# Nanobody mutations against a methyltransferase domain-containing protein

The target is a methyltransferase domain-containing protein from Actinomycetes, and the binder is a nanobody.

Target sequence: MARRDGGSDDSTGALRLRWFATLLSRFAAGSLIDLGSGHGLFAQLAADRGWRVTAQDARGDRFPEDDRIAWEVSDVRDVDLLGYDLISCLGLFYHLTLEDQLSLLDRSRGVPIILDTHVANERPAPMTLSEPVAPQGYRGRYYREPDQVTHSTASWGNADSFWPRPQALYRMLDERGYDVMASVPFYLPTRTFFLCLPRGAAAVTA

Starting nanobody: QVQLVETGGGLVQPGGSLRLSCTASGFTISDKAMTWYRQAPGKQRELVAVIIEFLGLINYTDSVRGRFTISRDNTKNMVYLQMNSLKPEDTAVYYCNVLVRRSWGQGTQVTVSS

Backbone model:
């Protein structure tokens, strides 16, 4: 059954929250920035578990009233990420262009990332995904938001969102000093969580 | 308070073995992601090994894979690093920690020298 409560996809949402909580419980709580936080559900979950949370989104109108969390309305491209012990990037990455994905990962160096994203596969694509491409040598597909489907004759390009294939995502991370230490089971055909750990720690000896 | 104390370092010849121990206090390691890092003189501290038992995950940096083994004893609240086939490039201070904590103990010195 794709839905549990008639008219919403609560099973996927509940599973995402459960996996995030499971991953967080493995860590000593510290400072966390939740990128593209939306309604702030994951940020609130982290605060419940003792994290010092900053929740970033381009839109502030969906943020709940919760004074435990530092709510930040800003562009994700402008956020300083190096002051945090952990980055959560949940449901954001596959909405970014390749260039913004690479910039985000560059700016994240040295900080662990919990990444929940779509990746491309070899199966025939729906109208919202391009044919296979390899911009800058990263194999994947361009993704166009459903409201953009009516422009089916428009050329695909680097202004579109990018879904890397898993191997390309691993290479993007590896080139920036990250190992993917865990991937949970795919909870959708193209979507899962990745735990990305930096090989080099940011802290120096005292 | 959380403390992690590393022991078991020493001087060893190339090809030798050492077993490092990490005693944790102030928290229970059983459900945590436990790590070993190392820092050679003049270099950045780097991840060596990680164990996350709930997820069934053990991983190593490429340069030690097949030679080092991370393990834990939850009843003693301890983490271990078995280091075999040691090379001069393994010379470093070794630290254990819980992910993603950024406070470090004194570490234990491993020196591999002929």

Every structure and every binding outcome described here is computed; none has been measured. Residues are numbered sequentially along each chain.

## Val98 to Trp

Val98 sits in CDR3 of the nanobody, and the starting design is the baseline. Categorise Val98 to Trp: affinity-enhancing, affinity-reducing, or affinity-neutral.

Prediction: Affinity-reducing, by a large margin. In the baseline, Val98 rests against Ala28 of the target. With tryptophan, the model finds no placement it can trust, so there are no new contacts to compare. A likely reason is size: a large aromatic ring replaces a compact side chain. The baseline is unchanged.

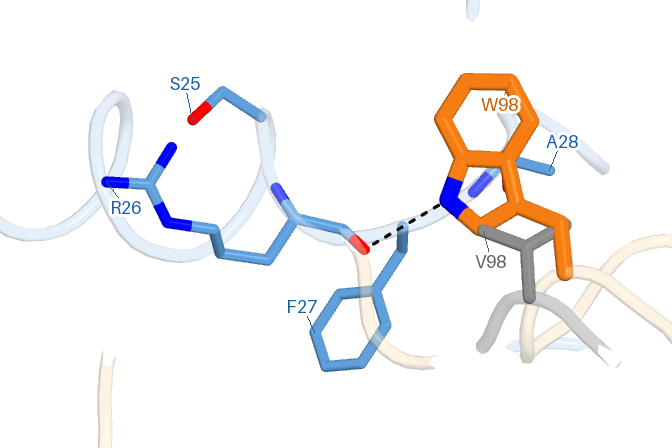
Close-up of Val98 to Trp, with the old side chain in gray, the new one in orange, and target residues Ser25, Arg26, Phe27 and Ala28 in blue. In every panel, a dashed line is a polar contact in that particular model; the text follows the consensus of the predictions, so the two can differ.

## Arg102 to Val

Arg102 is also in CDR3. The mutation replaces a long, positively charged side chain with a short nonpolar one. Would it tighten or loosen the grip on the target?

Prediction: Loosen it, severely. Arg102 forms a salt bridge with the target's Asp85, lies against that same residue, and hydrogen-bonds to the backbone of target Tyr84. Valine can do neither of the polar jobs, and the variant has no reliable modelled pose. The loss of positive charge opposite Asp85 probably matters. Arg102 stays in the baseline.

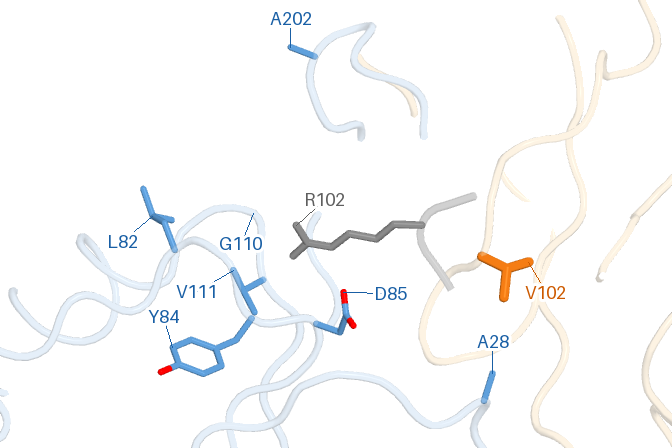
Close-up of Arg102 to Val, with target residues Ala28, Leu82, Tyr84, Asp85, Gly110, Val111 and Ala202.

## Ile52 to Val

Ile52 belongs to CDR2, and this mutation trims a single carbon from its side chain. Is the effect of Ile52 to Val on affinity positive, negative, or null?

Prediction: Negative, and strongly so for such a small change. Isoleucine packs against the target's Arg26, whereas valine keeps no steady contact with the target. The shorter side chain may simply reach less far. The baseline keeps Ile52.

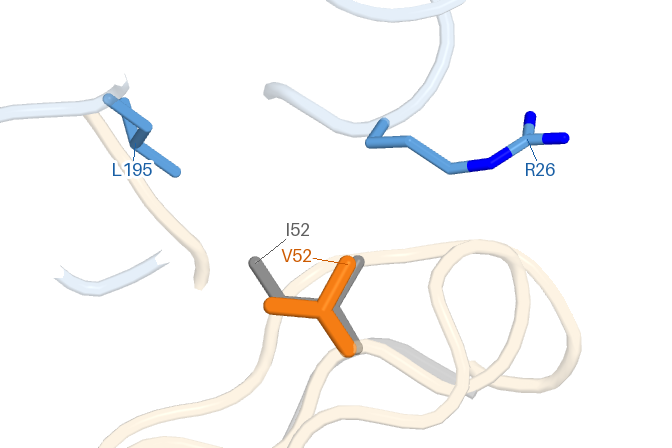
Close-up of Ile52 to Val, with target residues Arg26 and Leu195.

## Phe54 to Ala

Phe54 is another CDR2 residue. Here a large aromatic side chain shrinks to a single methyl group. Categorise Phe54 to Ala: affinity-enhancing, affinity-reducing, or affinity-neutral.

Prediction: Affinity-enhancing. Phenylalanine touches both Thr22 and Arg26 of the target; alanine keeps only Arg26. The variant is therefore predicted to bind better with fewer contacts at this position, which the contacts alone do not explain. One inference is that a bulky ring is a poor fit here. Ala54 joins the baseline.

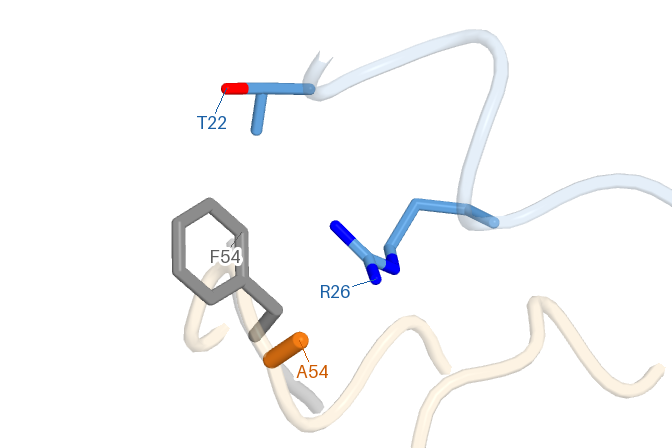
Close-up of Phe54 to Ala, with target residues Thr22 and Arg26.

## Val50 to Trp

Val50 lies in CDR2, and the baseline now carries Ala54. Would Val50 to Trp tighten or loosen the grip on the target?

Prediction: Loosen it, by a wide margin. Valine packs against the target's Met181, and so does tryptophan, so the listed contact does not account for the drop. The much greater bulk of tryptophan may be hard to accommodate, but that is an inference. Val50 is retained.

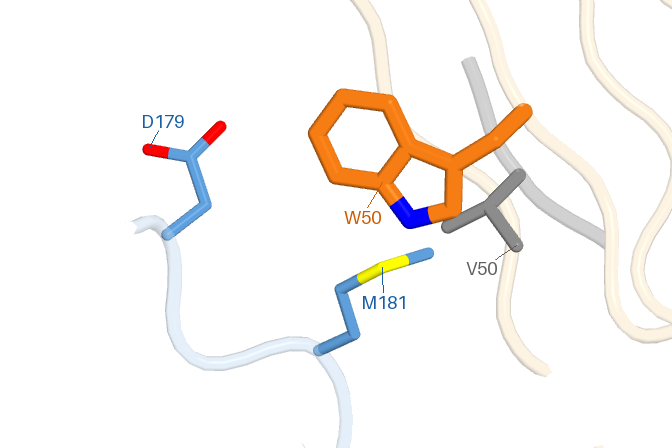
Close-up of Val50 to Trp, with target residues Asp179 and Met181.

## Val100 to Leu

Val100 is in CDR3, and the mutation makes a nonpolar side chain slightly larger. Is its effect on affinity positive, negative, or null?

Prediction: Positive. Valine packs among target residues Phe27, Trp51, Asp85 and Pro112. Leucine keeps Phe27, Trp51 and Pro112 but exchanges Asp85 for Leu86, a nonpolar neighbor that plausibly suits it better.

Other nanobody residues shift too. Ala33 now packs on target Arg26, Leu55 on target Trp19, and Asn59 hydrogen-bonds to the backbone of target Val180, while Asp31 loses its salt bridge with Arg26. The baseline now holds Ala54 and Leu100.

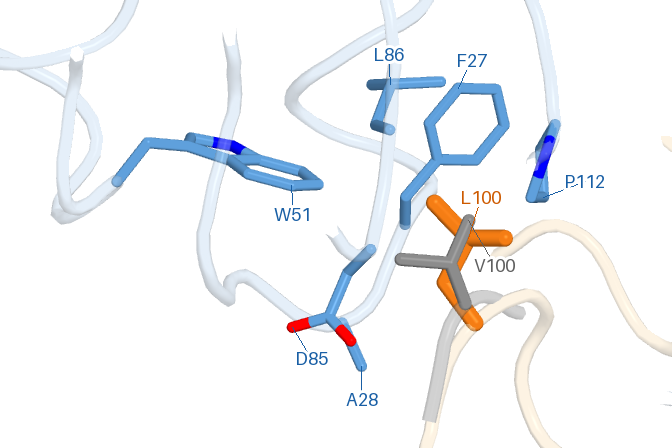
Close-up of Val100 to Leu, with target residues Phe27, Ala28, Trp51, Asp85, Leu86 and Pro112.

## Ala33 to Tyr

Ala33 is a small CDR1 residue, and tyrosine is far larger. Categorise Ala33 to Tyr: affinity-enhancing, affinity-reducing, or affinity-neutral.

Prediction: Affinity-reducing, and heavily. Ala33 packs on the target's Arg26 and Phe27 and shares a backbone-to-backbone hydrogen bond with Arg26. The tyrosine variant gives no dependable pose in which to look for these contacts. Tyrosine's size is the likeliest problem. Ala33 remains.

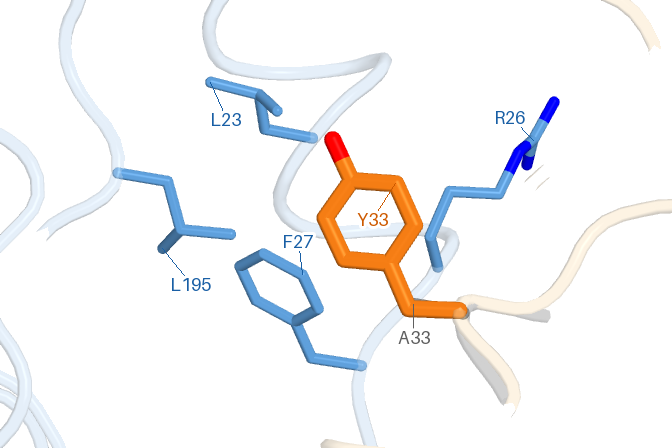
Close-up of Ala33 to Tyr, with the variant laid onto the earlier design's pose and target residues Leu23, Arg26, Phe27 and Leu195.

## Leu100 to Pro

This mutation returns to position 100 in CDR3, where the baseline has leucine. Would Leu100 to Pro tighten or loosen the grip on the target?

Prediction: Neither, in any clear way. The whole pose shifts. Proline still packs on target Phe27 and Trp51, but trades Leu86 and Pro112 for Ala28 and Asp85. Elsewhere, Leu47 gains packing on target Arg199 and loses Met181, Leu55 gains Arg26, and Ala33 loses its packing on Arg26 and Phe27. These gains and losses may roughly cancel. The baseline keeps Leu100.

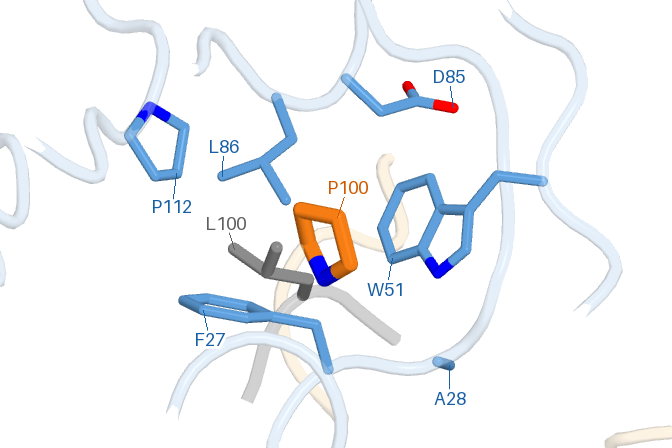
Close-up of Leu100 to Pro, with target residues Phe27, Ala28, Trp51, Asp85, Leu86 and Pro112.

## Ala54 to Trp

Position 54 in CDR2 now holds alanine, and this mutation brings back an aromatic side chain, larger than the original phenylalanine. Is the effect of Ala54 to Trp on affinity positive, negative, or null?

Prediction: Negative. Tryptophan gathers more contacts, packing on target Trp19, Thr22 and Arg26 where alanine meets only Arg26. More contact does not bring better predicted binding. Together with the gain from phenylalanine to alanine, this suggests that bulk is unwelcome here. Ala54 stays.

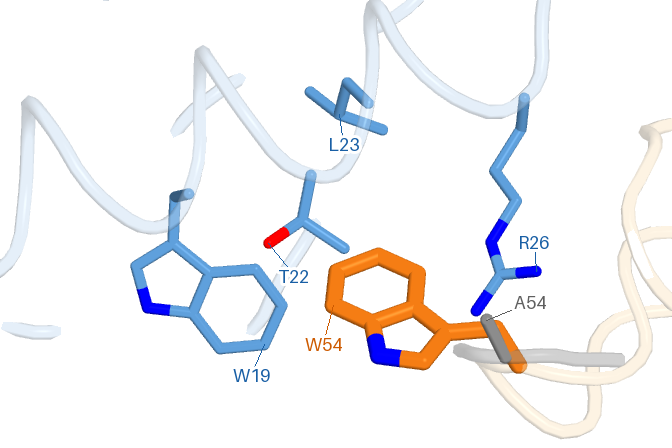
Close-up of Ala54 to Trp, with target residues Trp19, Thr22, Leu23 and Arg26.

## Leu57 to Tyr

Leu57 sits in CDR2. Tyrosine adds an aromatic ring and a hydroxyl group. Categorise Leu57 to Tyr: affinity-enhancing, affinity-reducing, or affinity-neutral.

Prediction: Affinity-reducing, by a large margin. Leucine packs on the target's Ala182. Tyrosine keeps that contact, adds packing on Met181, and hydrogen-bonds to the backbone of Val180 and Met181. Nearby, however, Asn59 loses its hydrogen bond to the Met181 backbone, and Ala33 loses its packing on Arg26. The bulky ring may disturb its neighbors more than its new bonds repay. Leu57 is kept.

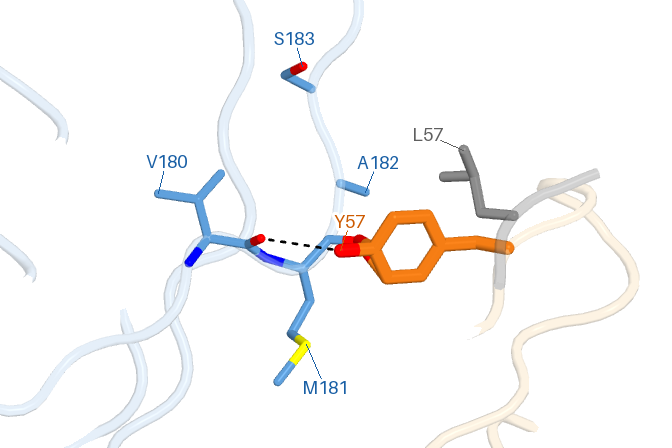
Close-up of Leu57 to Tyr, with target residues Val180, Met181, Ala182 and Ser183.

## Ala33 to Val

Position 33 in CDR1 comes up again, this time with a modest increase in size. Would Ala33 to Val tighten or loosen the grip on the target?

Prediction: Loosen it, dramatically. Valine preserves everything alanine does directly: the backbone-to-backbone hydrogen bond with target Arg26 and the packing on Arg26 and Phe27. The one listed loss is Ile52's packing on Arg26. That seems small beside the size of the drop, though it fits the idea that there is little spare room around position 33. Ala33 stays in the baseline.

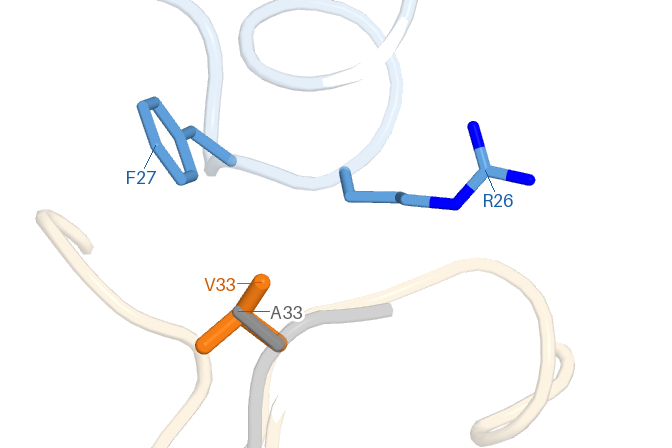
Close-up of Ala33 to Val, with target residues Arg26 and Phe27.

## Leu55 to Ile

Leu55 is in CDR2, and isoleucine has the same atoms in a different branching pattern. Is the effect of Leu55 to Ile on affinity positive, negative, or null?

Prediction: Null, or close to it. Leucine packs on the target's Trp19; isoleucine makes only slight contact with Thr22 and Leu23. Leu57 gains packing on target Met181, while Asn59 gives up its hydrogen bond to the Val180 backbone. Similar size and greasiness may explain why so little changes overall. The baseline keeps Leu55.

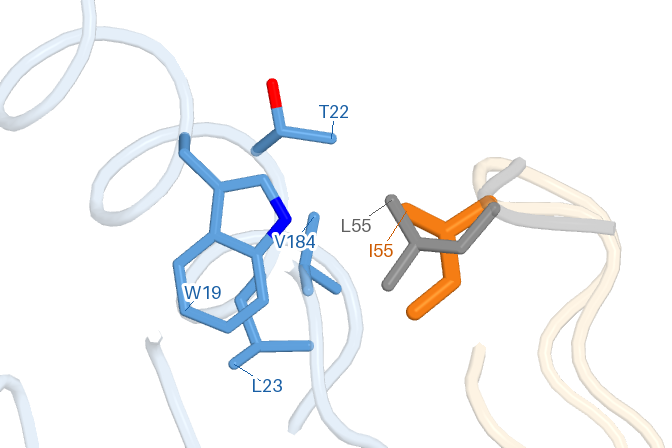
Close-up of Leu55 to Ile, with target residues Trp19, Thr22, Leu23 and Val184.

## Leu55 to Glu

At the same CDR2 position, this mutation introduces a negative charge. Categorise Leu55 to Glu: affinity-enhancing, affinity-reducing, or affinity-neutral.

Prediction: Affinity-reducing, strongly. The baseline's leucine packs on target Trp19, but the glutamate variant has no pose the model can vouch for. A charged side chain is a plausible misfit where a nonpolar one had been resting on an aromatic ring. Leu55 remains.

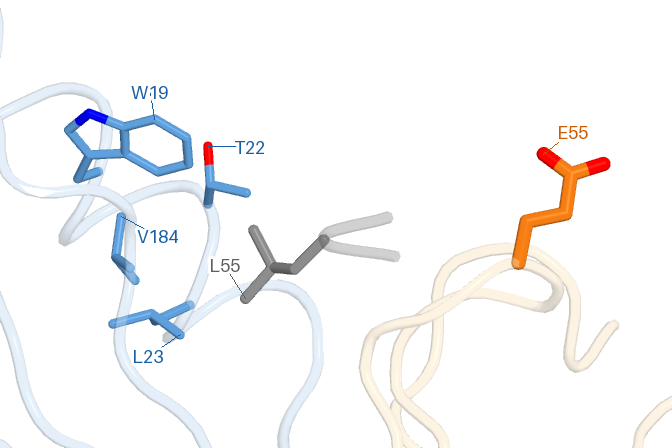
Close-up of Leu55 to Glu, with the variant laid onto the earlier design's pose and target residues Trp19, Thr22, Leu23 and Val184.

## Leu57 to Gln

Position 57 in CDR2 is mutated once more, now to a polar, uncharged side chain without a ring. Would Leu57 to Gln tighten or loosen the grip on the target?

Prediction: Tighten it. Glutamine still packs on the target's Ala182 and adds a hydrogen bond to the backbone of Ser183. Asn59 loses its bond to the Val180 backbone. Glutamine probably helps by adding polarity without tyrosine's bulk. The baseline now carries Ala54, Leu100 and Gln57.

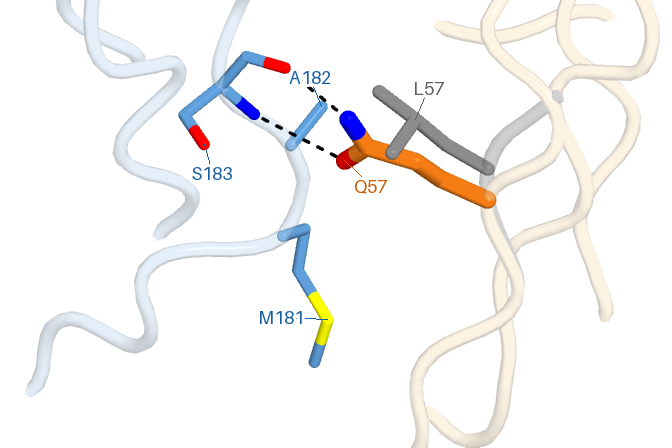
Close-up of Leu57 to Gln, with target residues Met181, Ala182 and Ser183.

## Val98 to Gly

Val98 in CDR3 is mutated again, this time losing its side chain altogether. Is the effect of Val98 to Gly on affinity positive, negative, or null?

Prediction: Negative, and by a lot. Valine packs on the target's Ala28; glycine has no side chain to do so, and the variant yields no convincing pose. Since tryptophan also does badly here, a nonpolar side chain of middling size seems to suit the position. Val98 stays.

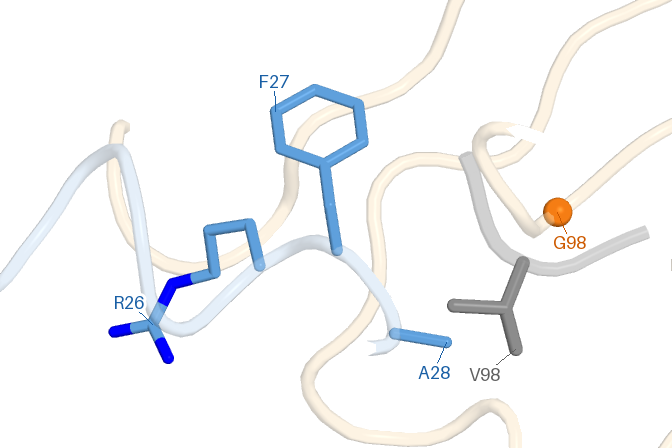
Close-up of Val98 to Gly, with target residues Arg26, Phe27 and Ala28.

## The final design

The best design overall carries Phe54 to Ala, Val100 to Leu and Leu57 to Gln, and is predicted to bind far better than the start.

Final nanobody: QVQLVETGGGLVQPGGSLRLSCTASGFTISDKAMTWYRQAPGKQRELVAVIIEALGQINYTDSVRGRFTISRDNTKNMVYLQMNSLKPEDTAVYYCNVLLRRSWGQGTQVTVSS

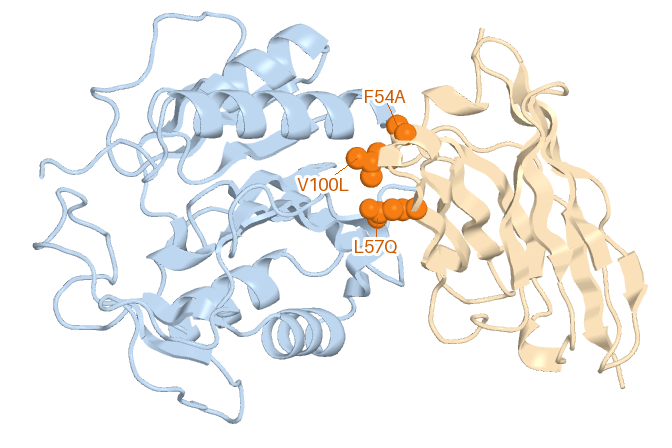
The whole final complex, with the target in pale blue, the nanobody in pale orange, and the side chains that differ from the start shown as orange spheres.

## What this target wants from a binder

The predictions favor a CDR3 that combines nonpolar packing with one well-placed charge. Position 98 favors valine over both tryptophan and glycine. Position 100 favors leucine over valine, with proline about equal to leucine, so a nonpolar side chain suits the surface around target Phe27. Position 102 favors arginine, which pairs with target Asp85; valine is the only alternative tested.

In CDR1, position 33 should stay as small as alanine, since even valine is predicted to be costly. In CDR2, the predictions favor valine over tryptophan at 50, alanine over large aromatics at 54, leucine or isoleucine over glutamate at 55, and glutamine over leucine or tyrosine at 57. Position 52 is less clear: valine scores poorly there, yet Ile52 has no listed contact in the final model.

Lys32, Arg45, Leu47, Asn59 and Leu99 also touch the target in the final model, but no mutation tests them. Above all, the predictions advise against adding bulk merely to collect contacts, and against removing the charge that faces Asp85.